Residue replacements in a nanobody modelled against a Flavobacteriales RNA-binding protein

The target was an RNA-binding protein from Flavobacteriales, possibly a single domain of it.

Target sequence: MQSGMDGINVKEAWQNLMGNGVNSYTRNVVLKGNTLYVELTSSVLREELSHGKSKIITMINEELRRDVVKDVVLR

Starting nanobody, numbered sequentially along the chain: EVQLQASGGGLVQAGGSLRLSCAASRSILRFLNVGWYRQAPGKQRELVASITSDGSTNYPDSVKGRFAISRDNAENTVYLQMNSLKPEDTAVYYCNTGGGVLFDFWGQGTQVTVSS

A model of the two together, with the target as the first chain:
Amino acid sequence: MQSGMDGINVKEAWQNLMGNGVNSYTRNVVLKGNTLYVELTSSVLREELSHGKSKIITMINEELRRDVVKDVVLR
Amino acid sequence: EVQLQASGGGLVQAGGSLRLSCAASRSILRFLNVGWYRQAPGKQRELVASITSDGSTNYPDSVKGRFAISRDNAENTVYLQMNSLKPEDTAVYYCNTGGGVLFDFWGQGTQVTVSS
């Protein structure tokens, strides 16, 4: 039950973090275990976000007030 | 880190035109909303044009019909075309990216001075 809520809460945190422009290029956000899988529709955006994975992890966990995400995979 | 560079300002007579440029150091700009702001000494910074990542534009009444914002994603640049300039348009003009906590960047300003 708690992990199911984490999946919803992480999707919302991603949306708030990235804003409407980046979100329009985000096809899917799925939390599996402690790894966040993000499907992006632009290879340019994927490349740009790959430079900030650790900051994305930090900011998502701060939004959730828990250390839920340990890794981000951009695909 | 994304760096924004605003340029194209200068001294122009009333009724004249200027085109400002806001260039980004990274291609992320095409995914971001961009706003042009101005600030005169002793006044609050005010929005004068905005463009969304999908191309929708917005202007306050004070500049509507005189200013036009556009973007060139191939050049990572957003432009502000300013026509029919008035002395009241004298200010430092700034560009900003917005739309998310991660991407709130400001450029250095460019001075626009309109003489009567």

All structures and binding changes came from computed predictions of each variant's interface, and none was measured.

The first step, N33T, replaced a CDR1 asparagine that hydrogen-bonded to target N20. With N33T, the binder was predicted to grip the target about as well as the starting design, which remained the parent sequence. T33 made no steady contact, suggesting that the hydrogen bond was dispensable.

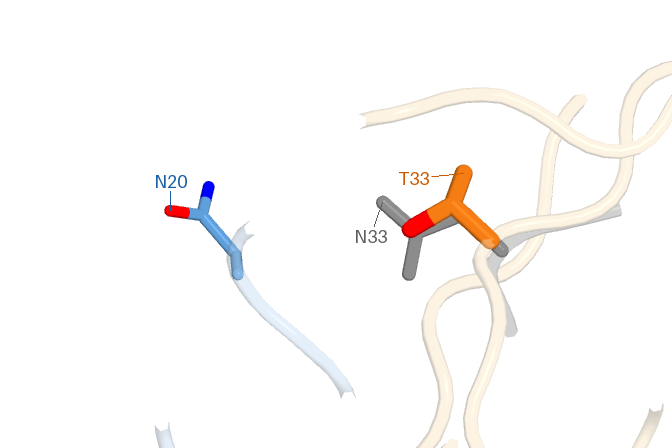
N33T beside target N20, with the old side chain gray, the new one orange and target residues blue. Here and below, any dashes link polar atoms that lie close in one sampled model; a bond that most other predictions lack is treated as absent in the text.

Step 2, N33L/F103V, changed the same asparagine and a CDR3 phenylalanine that rested on target M18, V22 and L49. Predicted binding decreased, and the pair was dropped. No reliable binding position emerged. Valine may have been too small for that hydrophobic patch, although L33 could also have contributed.

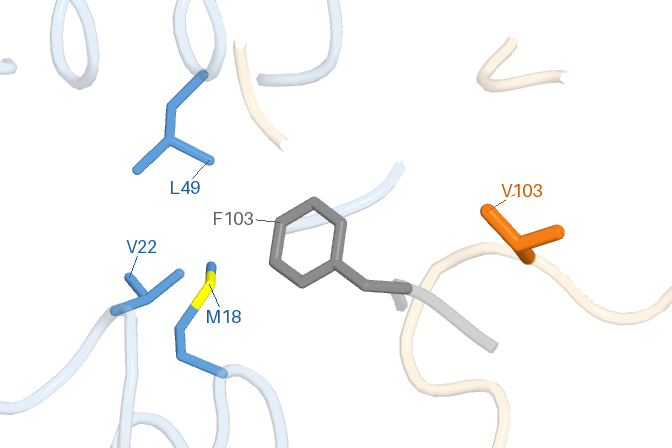
F103V, overlaid on the earlier pose, with target M18, V22 and L49.

Step 3 was S53K/G99A. In CDR2, S53 grazed target G21, while in CDR3, G99 shared a backbone hydrogen bond with target N20. Against the parent sequence, the variant was predicted to be worse and was discarded. Its placement was uncertain, so the effects of the new charge and the added methyl group could not be distinguished.

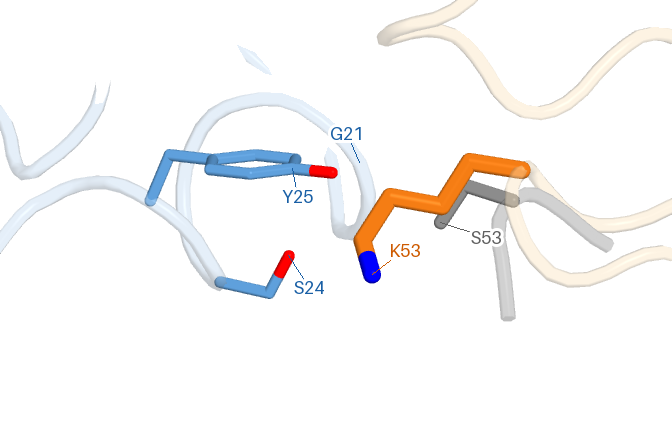
S53K with target G21, S24 and Y25.

Step 4, R26Q/S27K, altered two CDR1 residues. R26 lay against target E48 and H51, forming a salt bridge with the former and a hydrogen bond with the latter, and S27 hydrogen-bonded to E48. The modelled grip stayed about the same, as did the parent sequence. Both new side chains only brushed the target, while binder F31 gained a backbone hydrogen bond with target V22. The lost polar contacts were apparently expendable or compensated.

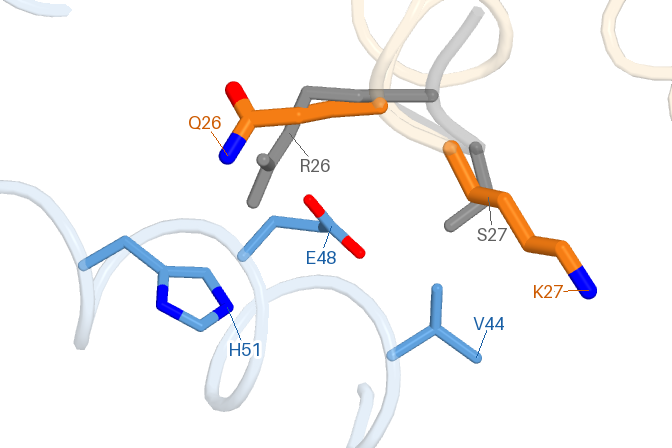
R26Q/S27K with target V44, E48 and H51.

Step 5, I28V, shortened a CDR1 side chain that packed against target E48. Predicted binding fell, and isoleucine was retained. The variant could not be placed confidently. Since only one carbon was removed, a close fit probably mattered here.

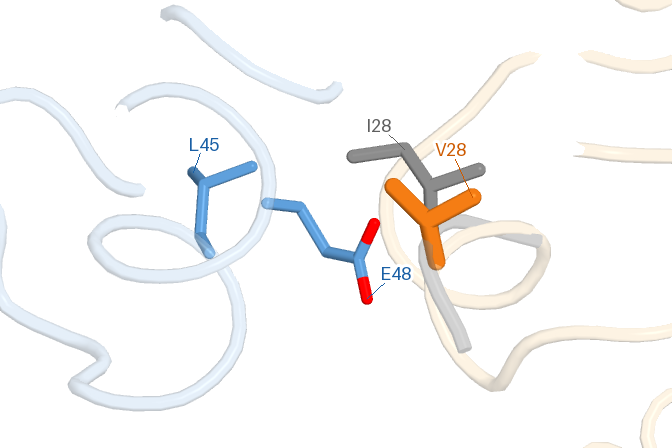
I28V with target L45 and E48.

Step 6, F31L/F103S, replaced two binder phenylalanines: F31, seated against target Y25, S42, V44 and L45, and F103, on target M18, V22 and L49. The variant was computed to be worse than the parent sequence and was set aside. It had no dependable pose, plausibly because two largely nonpolar patches lost their aromatic cover at once.

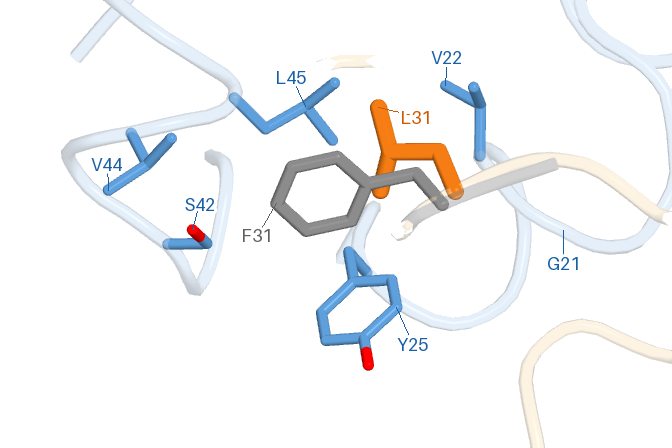
F31L, overlaid on the earlier pose, with target Y25, S42, V44 and L45.

Step 7, R26F/F31N, changed the arginine paired with target E48 and the ring beside target Y25 and L45. With these replacements, the binder was predicted to grip far worse, and neither was kept. The complex was poorly defined. A small amide would suit the nonpolar patch badly, though R26F may have shared responsibility.

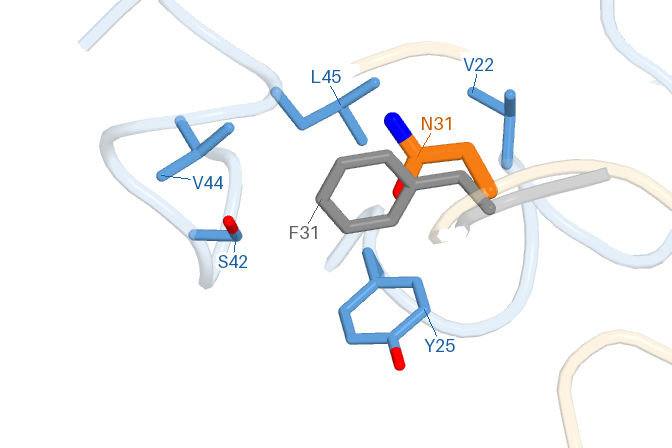
F31N, overlaid on the earlier pose, with target Y25, S42, V44 and L45.

Step 8, N33Y/G100N, replaced the partner of target N20 and a CDR3 glycine that skimmed target N16 through G19. The predicted change in binding was a decrease, so the parent sequence stood. No trustworthy pose was available to explain it; crowding by the tyrosine was one possibility.

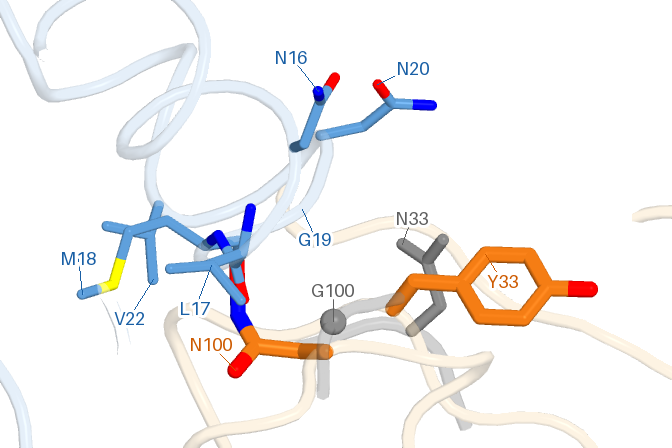
N33Y/G100N with target N16 through N20 and V22.

Step 9 was I28P/L32Y, both in CDR1, where I28 leaned on target E48 and L32 lightly touched target V22. The pair compared unfavorably with the parent sequence in the prediction and was abandoned. Its contacts were unresolved. Proline may have distorted the loop or lost the isoleucine's fit, but the tyrosine was not tested separately.

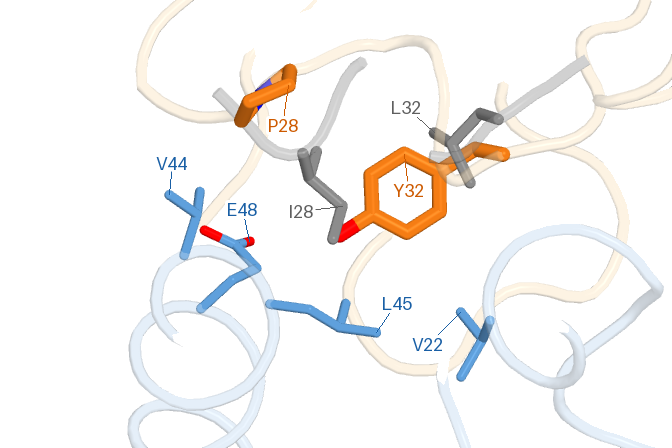
I28P/L32Y with target V22, V44, L45 and E48.

Step 10, G99N/F103W, changed the glycine bonded to the backbone of target N20 and the ring on target M18, V22 and L49. The predicted grip was about unchanged, and the pair was not adopted. W103 covered the same residues, suggesting that this patch accepted a larger aromatic. N99 only grazed target G19 and N20, and binder F31 gained the backbone bond to target V22.

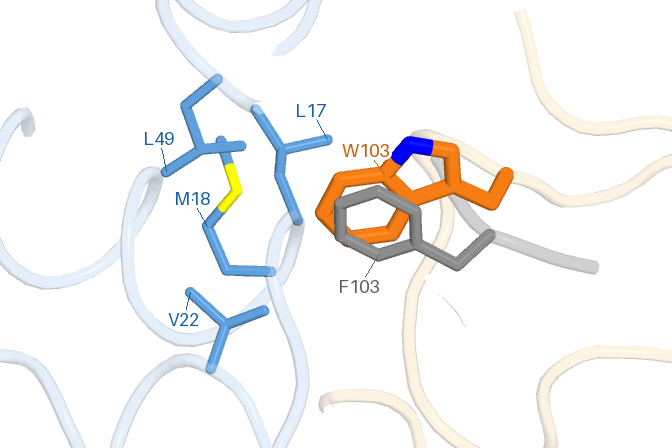
F103W with target L17, M18, V22 and L49.

Step 11, N33D/F103P, again changed the partner of target N20 and the ring on target M18, V22 and L49. Computed binding decreased, and the variant was dropped. It found no convincing position. As with valine and serine, loss of the ring at 103 was a plausible cause, and proline would also constrain the backbone.

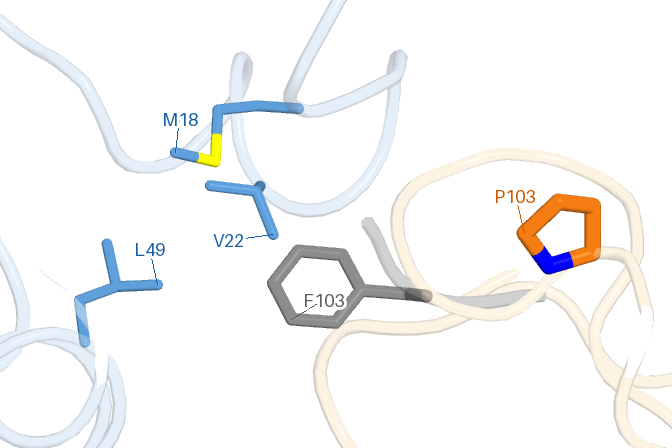
F103P, overlaid on the earlier pose, with target M18, V22 and L49.

Step 12, I28G, removed the side chain lying against target E48. Relative to the parent sequence, it was predicted to be worse and was not kept. The pose was again uncertain. Together with I28V, this suggested that isoleucine's full bulk supported the contact or the shape of CDR1.

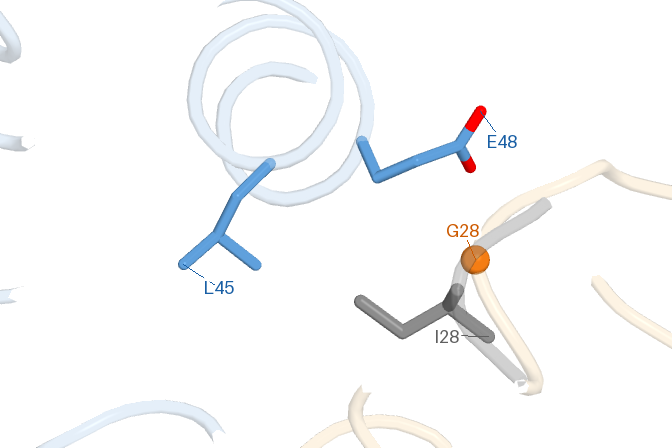
I28G with target L45 and E48.

Step 13, F31T/V101D, replaced the ring beside target Y25 and L45 and a CDR3 valine that packed on target L17 and M59 and shared a backbone hydrogen bond with L17. The binder was predicted to hold the target far less well, and the pair was discarded. No credible pose resulted. Losing the ring, placing a charge against nonpolar residues, or both could have been responsible.

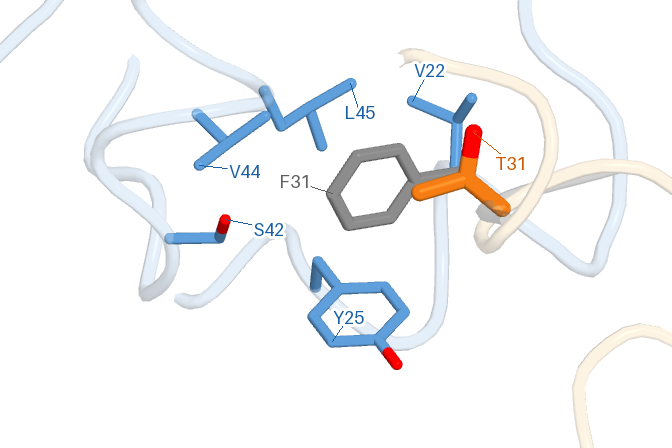
F31T, overlaid on the earlier pose, with target Y25, S42, V44 and L45.

Step 14 tested R26Q alone, replacing the arginine that engaged target E48 and H51. Predicted binding showed essentially no change, and R26 stayed. Q26 made only glancing contact with E48, and binder F31 again bonded to the backbone of target V22. The salt bridge thus appeared nonessential in this background.

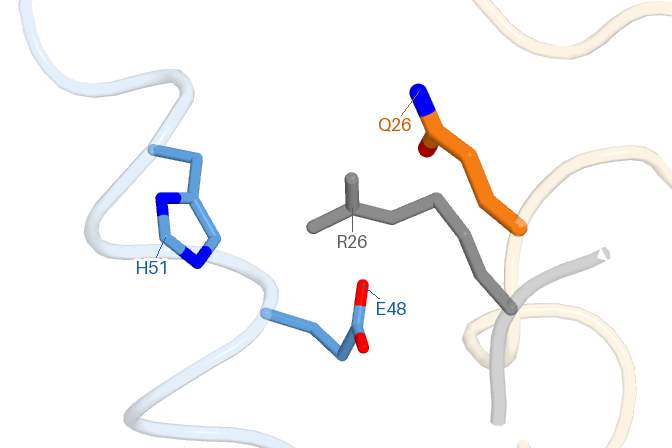
R26Q with target E48 and H51.

Step 15, N33D/S53Y, changed the asparagine bonded to target N20 and the serine grazing target G21. The variant was predicted to be far better than the parent sequence and succeeded it. Y53 packed against target N20, G21, S24 and Y25, whereas D33 hardly reached N20. Glycine leaves room on a helix surface for a flat ring, making Y53 the likelier source of the gain, although neither replacement was isolated.

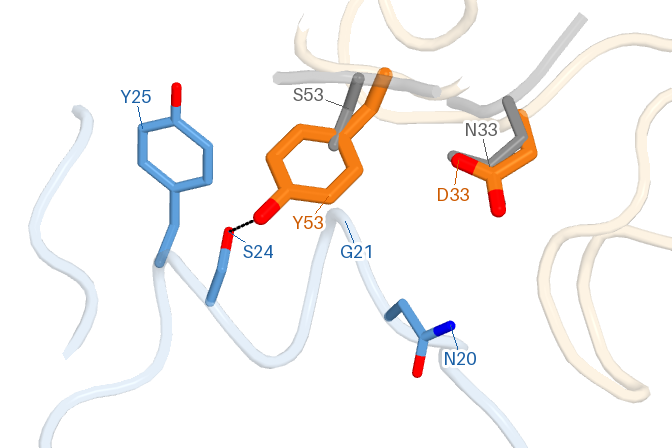
N33D/S53Y with target N20, G21, S24 and Y25.

Step 16, L102Y, replaced a CDR3 leucine that now contacted target L17, M18, K55 and M59 and shared a backbone hydrogen bond with L17. With L102Y, the binder was predicted to grip better, and this became the parent sequence. Y102 kept the bond and the packing on L17, M18 and K55, and reached target L49 and I56 while leaving M59. Binder R26 no longer packed on target H51. The larger ring probably filled the hydrophobic space between the target helices more completely.

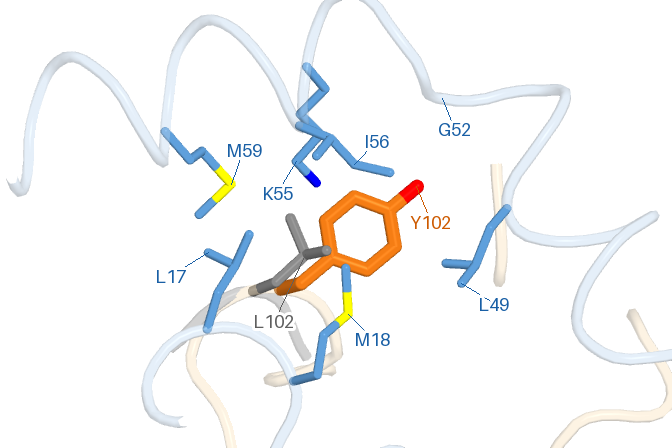
L102Y with target L17, M18, L49, K55, I56 and M59.

Step 17 was R26L/L32S. R26 still bonded to target E48 and H51, and L32 lightly touched target V22. Predicted binding decreased sharply, and the pair was rejected. L26 only brushed E48, and S32 had no steady contact. Binder F31 lost target S42 and F103 lost target L49, although Y53 gained packing on target Y25. Because glutamine had been tolerated at 26, the lost salt bridge alone seemed an insufficient explanation; L32 may have supported the loop, or position 26 may have needed polarity.

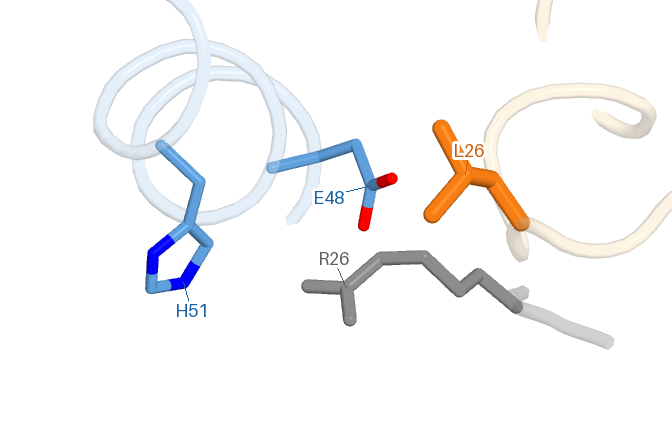
R26L with target E48 and H51.

Step 18, G100N/V101P, changed the glycine skimming target N16 through G19 and the valine on target L17 and M59. The variant was computed to be about equivalent to the parent sequence, which was retained. N100 packed on target M18 and hydrogen-bonded to its backbone. P101 still touched L17 but lost M59 and, lacking an amide hydrogen, the backbone bond. These gains and losses may have cancelled.

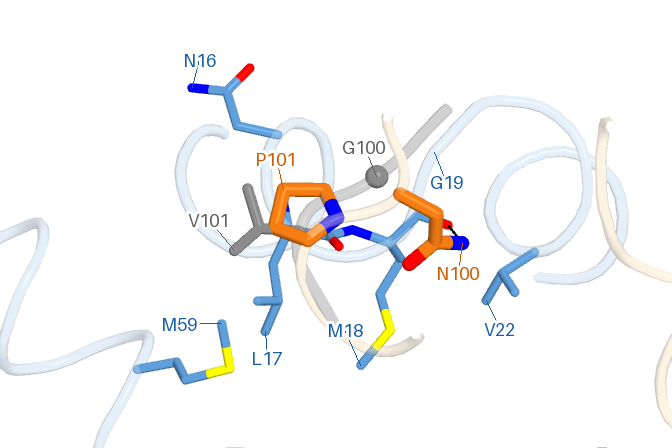
G100N/V101P with target N16 through G19, V22 and M59.

Step 19, G98F/V101T, replaced a CDR3 glycine with no steady target contact and the valine on target L17 and M59. The predicted grip improved, and both replacements were carried forward. F98 also made no steady contact, and T101 kept only the backbone bond to L17. Binder D33 gained a hydrogen bond to target N20 and Y102 gained one to the backbone of target G52, while F103 lost target V22. The replaced residues' own contacts did not explain the gain, which may have reflected a shift in CDR3.

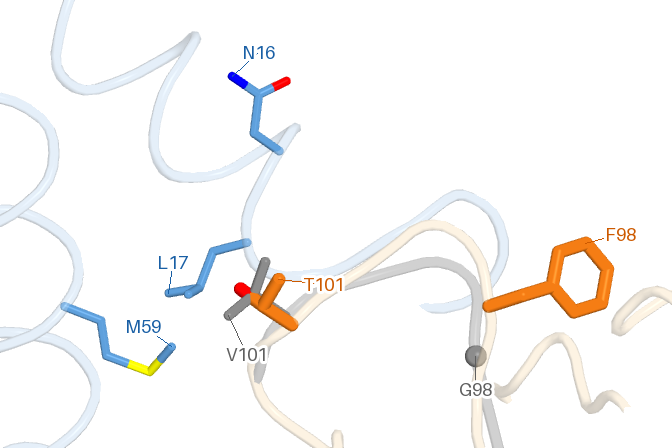
G98F/V101T with target N16, L17 and M59.

The best design carried N33D/S53Y/G98F/V101T/L102Y. It was predicted to bind far better than the starting nanobody, with moderate confidence in the modelled interface.

Final sequence: EVQLQASGGGLVQAGGSLRLSCAASRSILRFLDVGWYRQAPGKQRELVASITYDGSTNYPDSVKGRFAISRDNAENTVYLQMNSLKPEDTAVYYCNTFGGTYFDFWGQGTQVTVSS

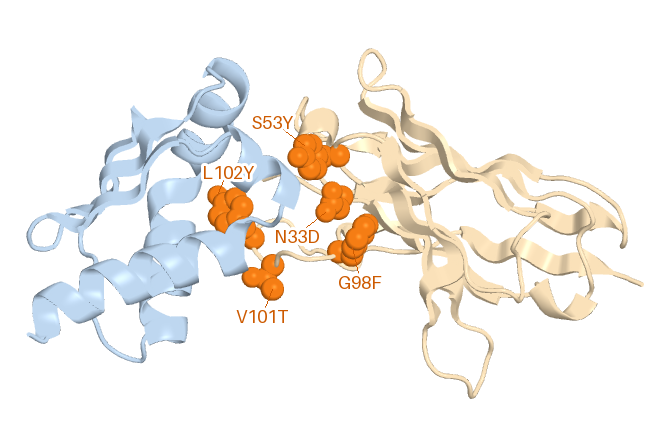
The final complex, with the target pale blue, the binder pale orange and the changed side chains as orange spheres.

Overall, the predictions favored aromatic side chains on the target's helical surfaces: binder F31 against target Y25, S42, V44 and L45, Y53 over target N20, G21 and S24, and Y102 among target L17, M18, L49, K55 and I56. They also favored isoleucine at binder position 28, beside target E48. Polar support came from binder R26 with target E48, D33 with target N20, and backbone bonds from positions 101 and 102 to target L17, although polar alternatives were tolerated at 26 and 33. The predictions disfavored shrinking I28 and, on evidence from paired replacements only, losing the ring at 31 or 103, changing L32, making 26 hydrophobic, or introducing lysine at 53 or aspartate at 101.